Designing a minibinder against a 4'-phosphopantetheinyl transferase

The most distinctive residue of this site is a tryptophan. It lies in a helix of the target, and phenylalanine and tyrosine side chains near it make this part of the surface strongly aromatic. Elsewhere the site is quite different, with lysines and arginines exposed beside a few acidic residues. The target is a 4'-phosphopantetheinyl transferase superfamily protein from Candidatus Scalindua sp. Enzymes of this family attach the phosphopantetheine arm of coenzyme A to carrier proteins.

Target sequence: MIDLFYTFFDTPLATDTWNSYLQNVPEEIQTQVIRFKRWQDRHSCLLGKILLREGLKKHGYPPDCLNNLSYSTYKRPFIDNSIDFNISHSGEYVMCAINTDGRVGIDIERKKPLNFAEFRNYMTPDEWDTMREAPDQSEYFYDLWTVKESVIKAEGKGLSIPLLDIHRVGDTANFNKNIWYIKKVAIDLNYSCHVATNNITPEICVCKFMSNKEFLP

Starting binder sequence: MDEELDEIYERLKEEFPSSAPRIKFIIDEIKEEYEDDDDDDDYDPELILVRIAQRFGFIDNRYLIAID

Predicted complex (target, then binder):
Amino acid sequence: MIDLFYTFFDTPLATDTWNSYLQNVPEEIQTQVIRFKRWQDRHSCLLGKILLREGLKKHGYPPDCLNNLSYSTYKRPFIDNSIDFNISHSGEYVMCAINTDGRVGIDIERKKPLNFAEFRNYMTPDEWDTMREAPDQSEYFYDLWTVKESVIKAEGKGLSIPLLDIHRVGDTANFNKNIWYIKKVAIDLNYSCHVATNNITPEICVCKFMSNKEFLP
Amino acid sequence: MDEELDEIYERLKEEFPSSAPRIKFIIDEIKEEYEDDDDDDDYDPELILVRIAQRFGFIDNRYLIAID
Repeated sequence: MIDLFYTFFDTPLATDTWNSYLQNVPEEIQTQVIRFKRWQDRHSCLLGKILLREGLKKHGYPPDCLNNLSYSTYKRPFIDNSIDFNISHSGEYVMCAINTDGRVGIDIERKKPLNFAEFRNYMTPDEWDTMREAPDQSEYFYDLWTVKESVIKAEGKGLSIPLLDIHRVGDTANFNKNIWYIKKVAIDLNYSCHVATNNITPEICVCKFMSNKEFLP
Repeated sequence: MDEELDEIYERLKEEFPSSAPRIKFIIDEIKEEYEDDDDDDDYDPELILVRIAQRFGFIDNRYLIAID
């Protein structure tokens, strides 16, 4: 079972809500959050941690569970061997995926105009030709992109994984001998979002949280 | 500002050549955000690296840049 928590924000949180959320994460995270100059970066950073905290609480972790965050050699955060999670944000959305029975990666990207030629050398000839022939080239590109990014994040080995080594076939993607199962998350037509997991038949429960109301200390 | 972001991109590309398009994707997004910003004294390389690490969700900023 994969739980997907997400929230939307387009304006700053009310001051009392902001202060409440800030006090519910560890001091080192508070310090990182308040250093950002742009309010959007402060919000995406803090809300990502709040979604994680609330998601872990749903699975029986205590309210101060973020004090127990550790980091792998590749600096991928974890708490223990019983639960996996991954955070992604783009534009107005913050996403947190939680998996109690395996690995999970998530990527969300706001779709915008791109010069696709700049990416030719990072796509196979088949991928490039398919994109060029697609009815909507931007949708094809972003869907492929968020699939590959979600797999890389689930693998957890950082910038060492080449995009060309990830091979999508329908609802799966392969990296080396690992098979990843892919689920599209359709929450907003202006965004592309995918989840990658090693669960063979992934079931995703999607929970939207209102950023200014639903998080309790 | 764009010149400083290009320097960050080129340094990260040299260290992680296989991830150049992922890094470029984020750098270009940051450039667009700064074009809309009317504050001209706000470049901080450490915070840019933190933003990049956050977008990957599992990469420490020290992992992105060689430490002195």

Nothing here was measured in the laboratory; the structures and the effects on binding are all computational predictions.

The tryptophan is W145, and its aromatic neighbors include F119, F141 and Y142. The starting binder is a small helical protein that meets the target mainly through its second and third helices and nearby loops. In the model, binder F25 reaches the aromatic cluster, while R22 pairs with target E149. Binder acids face the basic residues R35, K37, R38 and K112. Binder F16 and F56 rest against target L159. Each variant below is compared with the parent sequence, meaning the best design so far.

The first variant carries P21G. P21 begins the binder's second helix and touches target F119, Y122 and L163. The change is computed to be favorable, and G21 becomes part of the parent sequence. The glycine itself only grazes F119, Y122 and W145, but its neighbors gain contacts: S18 with S160, A20 with Y122 and K24 with E118. R22 loses W145, and V50 loses Q32. A likely reason is that removing the proline's bulk lets nearby residues sit better.

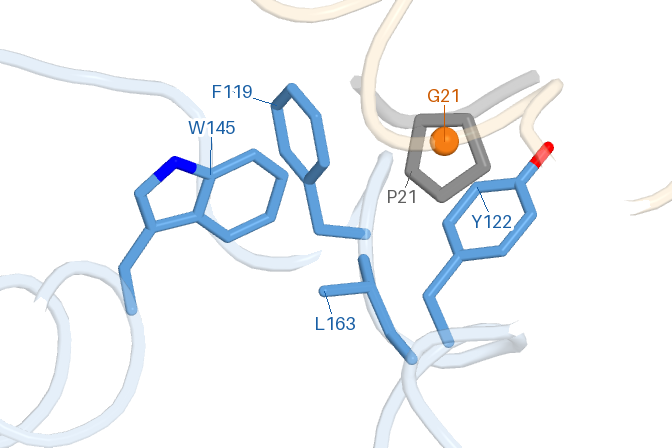
Close-up of P21G, with the old side chain in gray, the new one in orange and target residues F119, Y122, W145 and L163 in blue. Dashes in these pictures mark polar contacts in a single prediction; the text counts only contacts that most of the models share.

The next variant combines F25N, E46D, R55M and G57A. F25 lies among target E109, L114, F119, Y142 and W145; E46 forms a salt bridge with R35, and R55 forms one with E109. G57 has only slight contact with P77, N86, I87 and K153. Together the changes are computed to be strongly unfavorable, and the parent sequence stands. The binder can no longer be placed reliably, so there are no new contacts to interpret. Replacing an aromatic side chain with a polar one in an aromatic pocket may contribute, but the four effects cannot be separated.

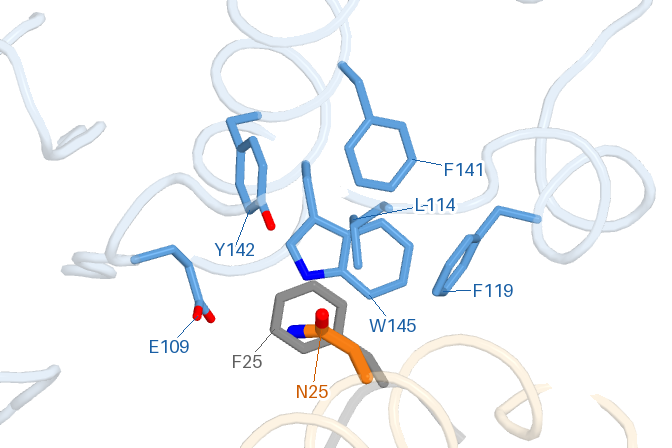
Close-up of F25N, with target residues E109, L114, F119, F141, Y142 and W145.

D42W alters a loop residue between the second and third helices. D42 makes only slight contact with target K37. This change is computed to be neutral, so D42 stays. W42 lies against both K37 and R38, but the nearby D44 loses its salt bridge with R35. The added contact and the lost charge pair may roughly cancel.

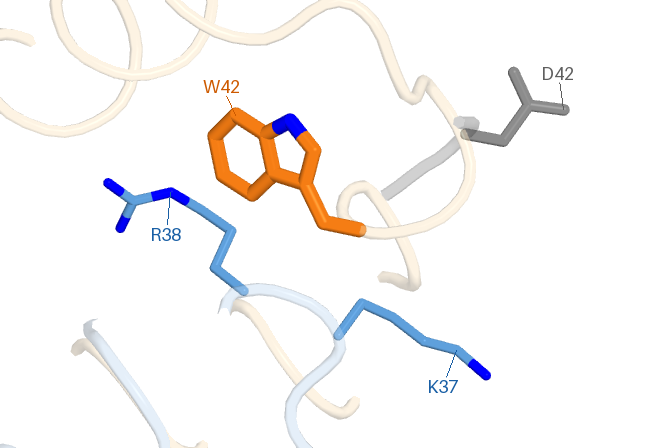
Close-up of D42W, with the old binder laid onto the new pose and target residues K37 and R38.

In G21K, a long, positively charged side chain replaces the glycine that grazes F119, Y122 and W145. The variant is computed to be strongly unfavorable, and G21 is kept. This is surprising from the contacts alone. K21 touches E118, F119 and Y122, forms a salt bridge with E118 and hydrogen-bonds to its backbone. Against that, S18 loses S160, A20 loses Y122 and K24 loses its packing against E118. The size of the lysine may cost more than its new contacts return.

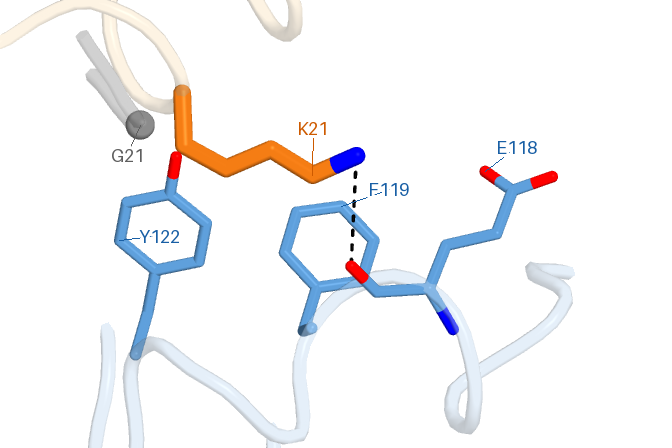
Close-up of G21K, with target residues E118, F119 and Y122.

E46K reverses a charge at the start of the third helix, where E46 forms a salt bridge with target R35. It is computed to be unfavorable, and the parent sequence is unchanged. K46 finds no lasting partner on the target, and the binder shifts in the model. L47 gains K37 but loses F36, S18 loses S160, and D44 loses its own salt bridge with R35. Repulsion between the new lysine and R35 is a plausible cause.

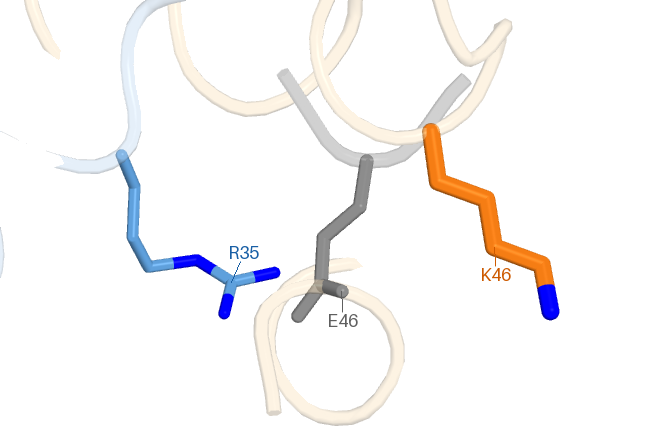
Close-up of E46K, with target residue R35.

Farther along the same helix, R55L replaces an arginine that forms a salt bridge with target E109. The prediction is again unfavorable, and R55 remains. L55 makes only glancing contact with H89 and K153. E32 gains packing against K112, but E29 loses its salt bridge with K112, D44 loses R35 and L47 loses F36. Leucine cannot replace arginine's charge opposite E109, which probably accounts for part of the loss.

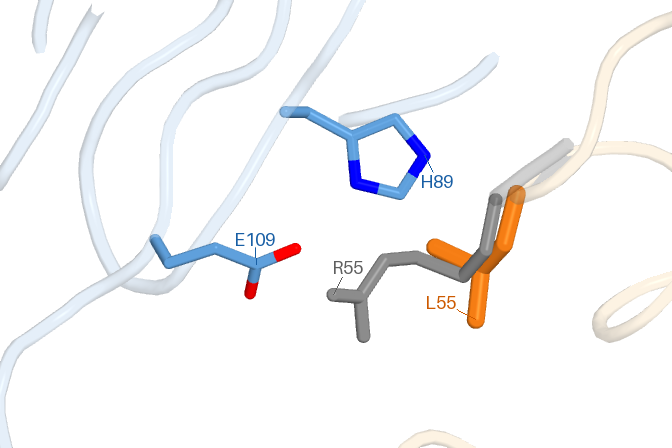
Close-up of R55L, with target residues H89 and E109.

D42E returns to the loop position beside K37, keeping the negative charge but lengthening the side chain. The change is computed to be neutral, and D42 stays in the parent sequence. E42 now forms a salt bridge with K37, a contact that D42 lacks. Both partners can also interact well with water, so the extra pair may add little.

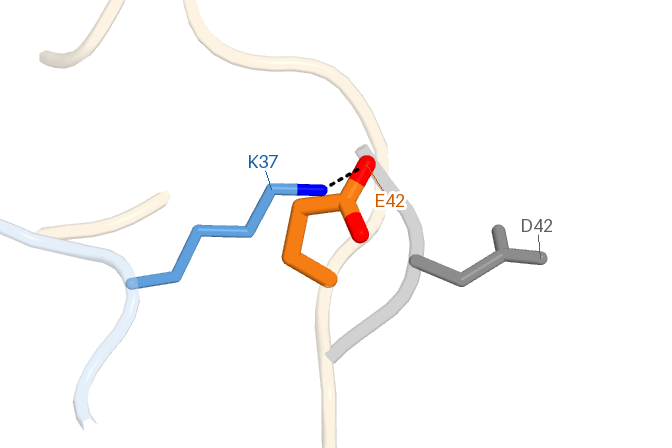
Close-up of D42E, with target residue K37.

The next variant joins F16M, Y43R and D60E. F16 rests against target L159, and Y43 has no steady contact with the target. D60 hydrogen-bonds to target Q32 but also lies near the like-charged E28. The combination is computed to be strongly unfavorable, and none of it is carried forward. M16 still rests against L159, and R43 still has no steady partner. E60 merely grazes T73, while S18 loses S160 and L47 loses F36. The lost hydrogen bond to Q32 may matter, though the contacts do not show which change is responsible.

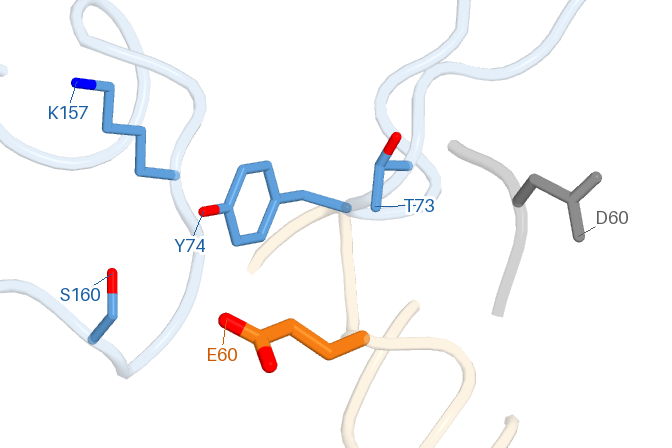
Close-up of D60E, with the old binder laid onto the new pose and target residues T73, Y74, K157 and S160.

Q54L lies on the third helix, where Q54 touches target C45. This change is computed to be favorable, and L54 enters the parent sequence. The leucine keeps C45 and adds F36. Nearby, V50 regains Q32 and R55 gains H89. A nonpolar side chain probably suits the surface formed by F36 and C45 better than a polar one.

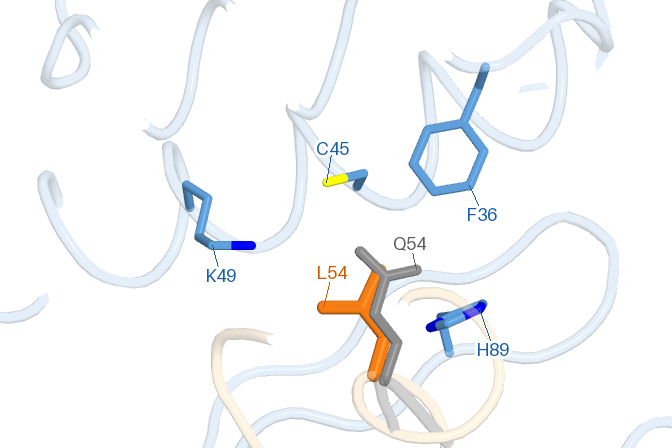
Close-up of Q54L, with target residues F36, C45, K49 and H89.

R22M, L47W, F58S and I59L come together in the next variant. R22 contacts target E149, I152 and L163, with a salt bridge to E149. L47 touches R35 and F36, F58 touches G158, and I59 touches K49, Y71 and P77. The result is computed to be strongly unfavorable, and the parent sequence is retained. M22 reaches W145, E149 and L163 but has no charge to pair with E149. W47 keeps only F36, S58 moves to Y74, and L59 contacts K75 and forms a backbone hydrogen bond with Y74. Losing the R22 salt bridge is one likely cost, but its share is unknown.

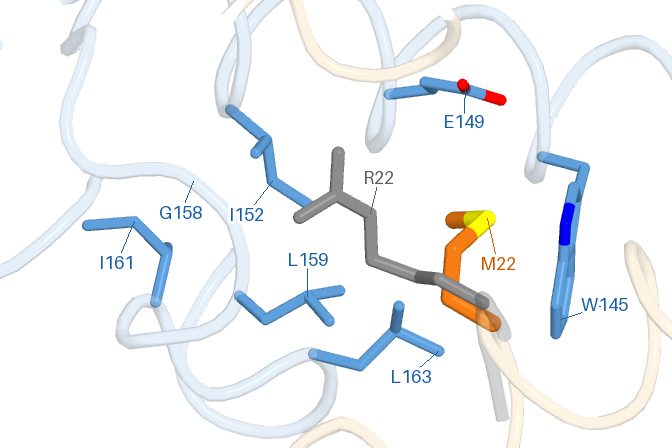
Close-up of R22M, with target residues W145, E149, I152, G158, L159, I161 and L163.

Another combination contains K24R, E32D and L47Q. K24 touches F119 and E118, with a salt bridge to E118; E32 forms a salt bridge with K112; L47 rests against R35 and F36. Overall, the variant is computed to be neutral, and all three parent residues stay. R24 keeps F119 but loses E118, and the shorter D32 only grazes K112. E29 also loses its salt bridge with K112. Q47 keeps F36 and gains hydrogen bonds to the backbones of R35 and K37. These gains may offset the lost charge pairs.

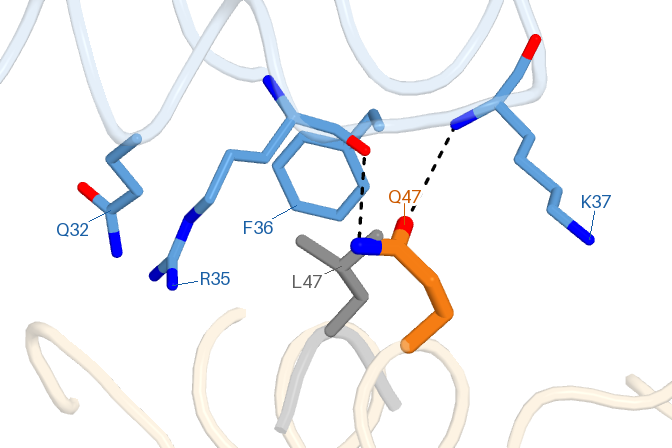
Close-up of L47Q, with target residues Q32, R35, F36 and K37.

G21N places a modest polar side chain where the glycine grazes F119, Y122 and W145. The model finds the change strongly unfavorable, and G21 remains. N21 lies against Y122 and L163, while K24 loses its packing against both E118 and F119, and F58 loses G158. Asparagine is both larger and more polar than glycine, which may suit this crowded, largely nonpolar spot poorly.

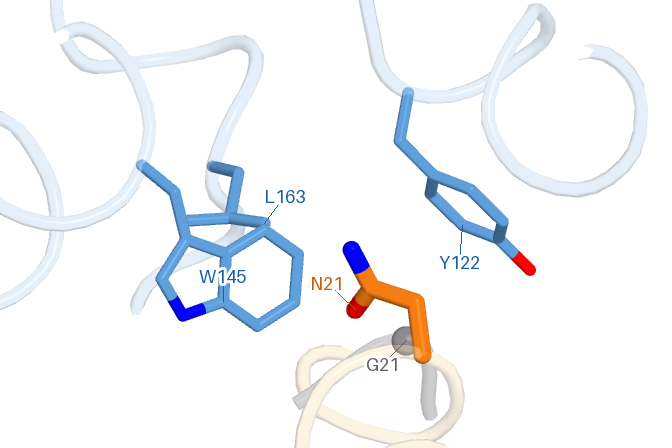
Close-up of G21N, with target residues Y122, W145 and L163.

S18N, L47Q and I59P form the next variant. S18 touches S160 and P162 and hydrogen-bonds to the backbone of S160. L47 rests against R35 and F36, and I59 contacts K49, Y71 and P77. The set is computed to be favorable, so N18, Q47 and P59 all join the parent sequence. N18 repeats the contacts of S18, while P59 keeps only Y71. Q47 touches F36 and K37 and hydrogen-bonds to the backbones of R35 and K37. Elsewhere, D44 gains a salt bridge with K37. Q47's polar contacts may help, but no single change can be credited.

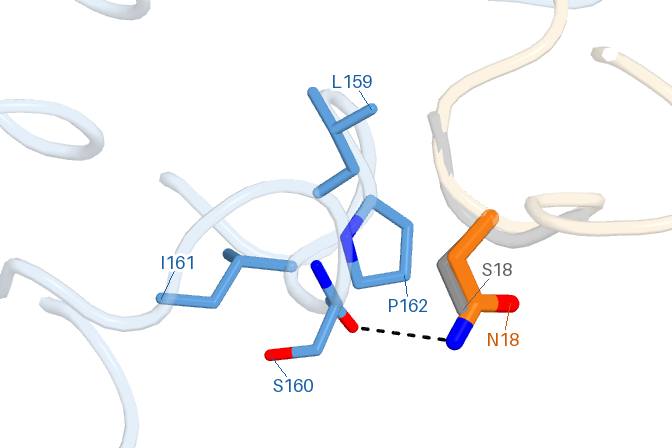
Close-up of S18N, with target residues L159, S160, I161 and P162.

Four changes follow together: Q47R, R51K, R55S and F56L. Q47 has the contacts just described. R51 forms a salt bridge with D41 and touches F36 and R38, R55 touches H89 and pairs with E109, and F56 rests against L159. The combination is computed to be unfavorable, and the parent sequence stays as it was. R47 keeps only the hydrogen bond to R35's backbone, K51 keeps its salt bridge with D41, and L56 keeps L159. S55, however, only grazes K153. Its lack of a charge for E109 is a likely cost, though not an isolated one.

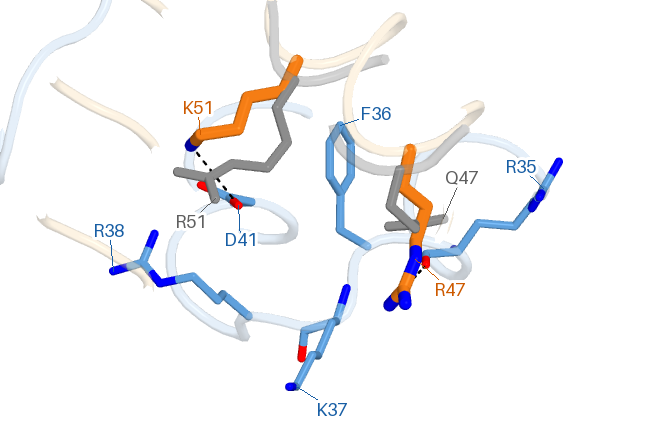
Close-up of R51K and Q47R, with target residues R35, F36, K37, R38 and D41.

K24R now stands alone. K24 touches F119 and E118 and forms a salt bridge with E118. The change is computed to be neutral, and K24 is kept. R24 still rests against F119 but no longer contacts E118. The contact with F119, common to both side chains, may matter more here than the charge pair.

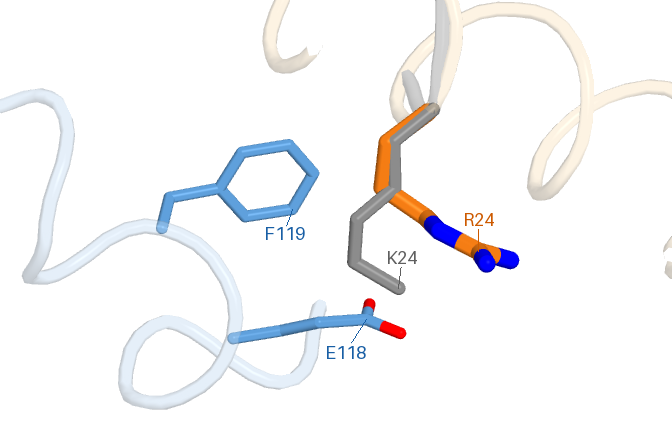
Close-up of K24R, with target residues E118 and F119.

The same K24R change appears next with S19G, D36E and V50D. S19 touches L159 and hydrogen-bonds to its backbone, D36 has no steady target contact, and V50 rests against F36. The variant is computed to be favorable, and G19, R24, E36 and D50 are carried forward. G19 forms a backbone-to-backbone hydrogen bond with L159, and E36 still has no steady partner. D50 keeps F36 and gains a salt bridge with R35. That pairing of opposite charges is a plausible source of the gain, but the changes at 19, 36 and 50 are not separated.

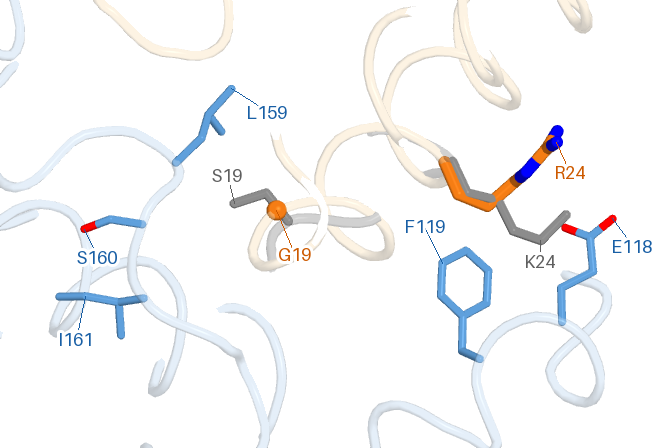
Close-up of K24R and S19G, with target residues E118, F119, L159, S160 and I161.

R51M removes the arginine that touches F36, R38 and D41. R51 forms a salt bridge with D41 but also lies near the like-charged R38. The change is computed to be neutral, so R51 stays. M51 only grazes the same three residues. Q47 loses its hydrogen bonds and its contact with F36, while the backbones of D42 and L54 gain hydrogen bonds to K37 and H89. Losing both an attraction and a repulsion at position 51 may leave little net effect.

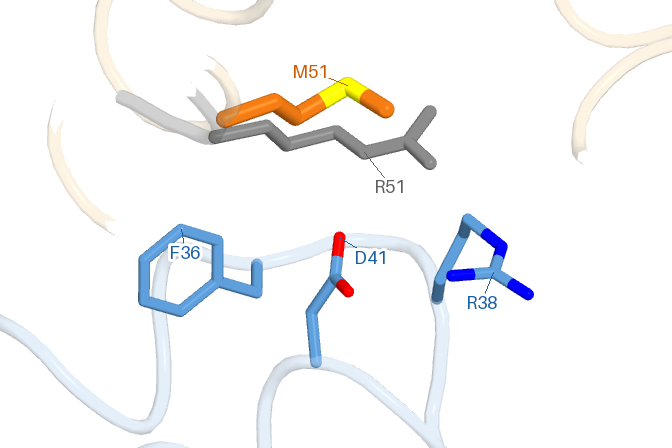
Close-up of R51M, with target residues F36, R38 and D41.

The best design overall is therefore the parent sequence that includes G19, R24, E36 and D50, along with the earlier changes G21, L54, N18, Q47 and P59. Its predicted binding is far better than that of the starting design, and its modelled interface is confident.

Final binder sequence: MDEELDEIYERLKEEFPNGAGRIRFIIDEIKEEYEEDDDDDDYDPEQILDRIALRFGFPDNRYLIAID

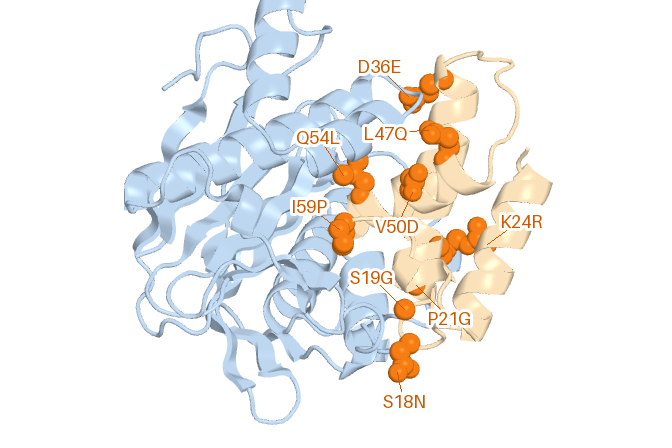
The whole final complex, with the target in pale blue, the binder in pale orange and the side chains that differ from the start shown as orange spheres.

Taken together, the predictions favor a binder that matches each part of this surface with a different kind of side chain. At the aromatic cluster, they favor keeping a large aromatic residue at F25, though its replacement was tried only alongside other changes. Position 21, close by, should be very small: glycine is predicted to be better than proline, and lysine and asparagine are both far worse than glycine, even though they make more contacts.

Charge should be matched locally. An arginine at 55 suits target E109; leucine is unfavorable there on its own, and methionine and serine appear only in unfavorable combinations. R22 is a sensible match for E149, but its evidence also comes from a combination. Near target R35, an acid at 46 is favored over lysine, and D50 may add a second useful partner.

On the third helix, L54 offers a nonpolar side chain to F36 and C45 and is supported by a change made alone. Q47 is promising for its hydrogen bonds to the backbones of R35 and K37, but it appears once in a neutral combination and once in a favorable one. Around L159, the final design keeps F16, I23 and F56, with G19 making a backbone contact.

Some positions are more forgiving. Lysine and arginine are predicted to be equivalent at 24, as are arginine and methionine at 51, and position 42 tolerates aspartate, glutamate or tryptophan. What to avoid is bulk at 21, a positive charge at 46 and the loss of arginine at 55. A new contact is not enough by itself: its value depends on what the surrounding residues lose.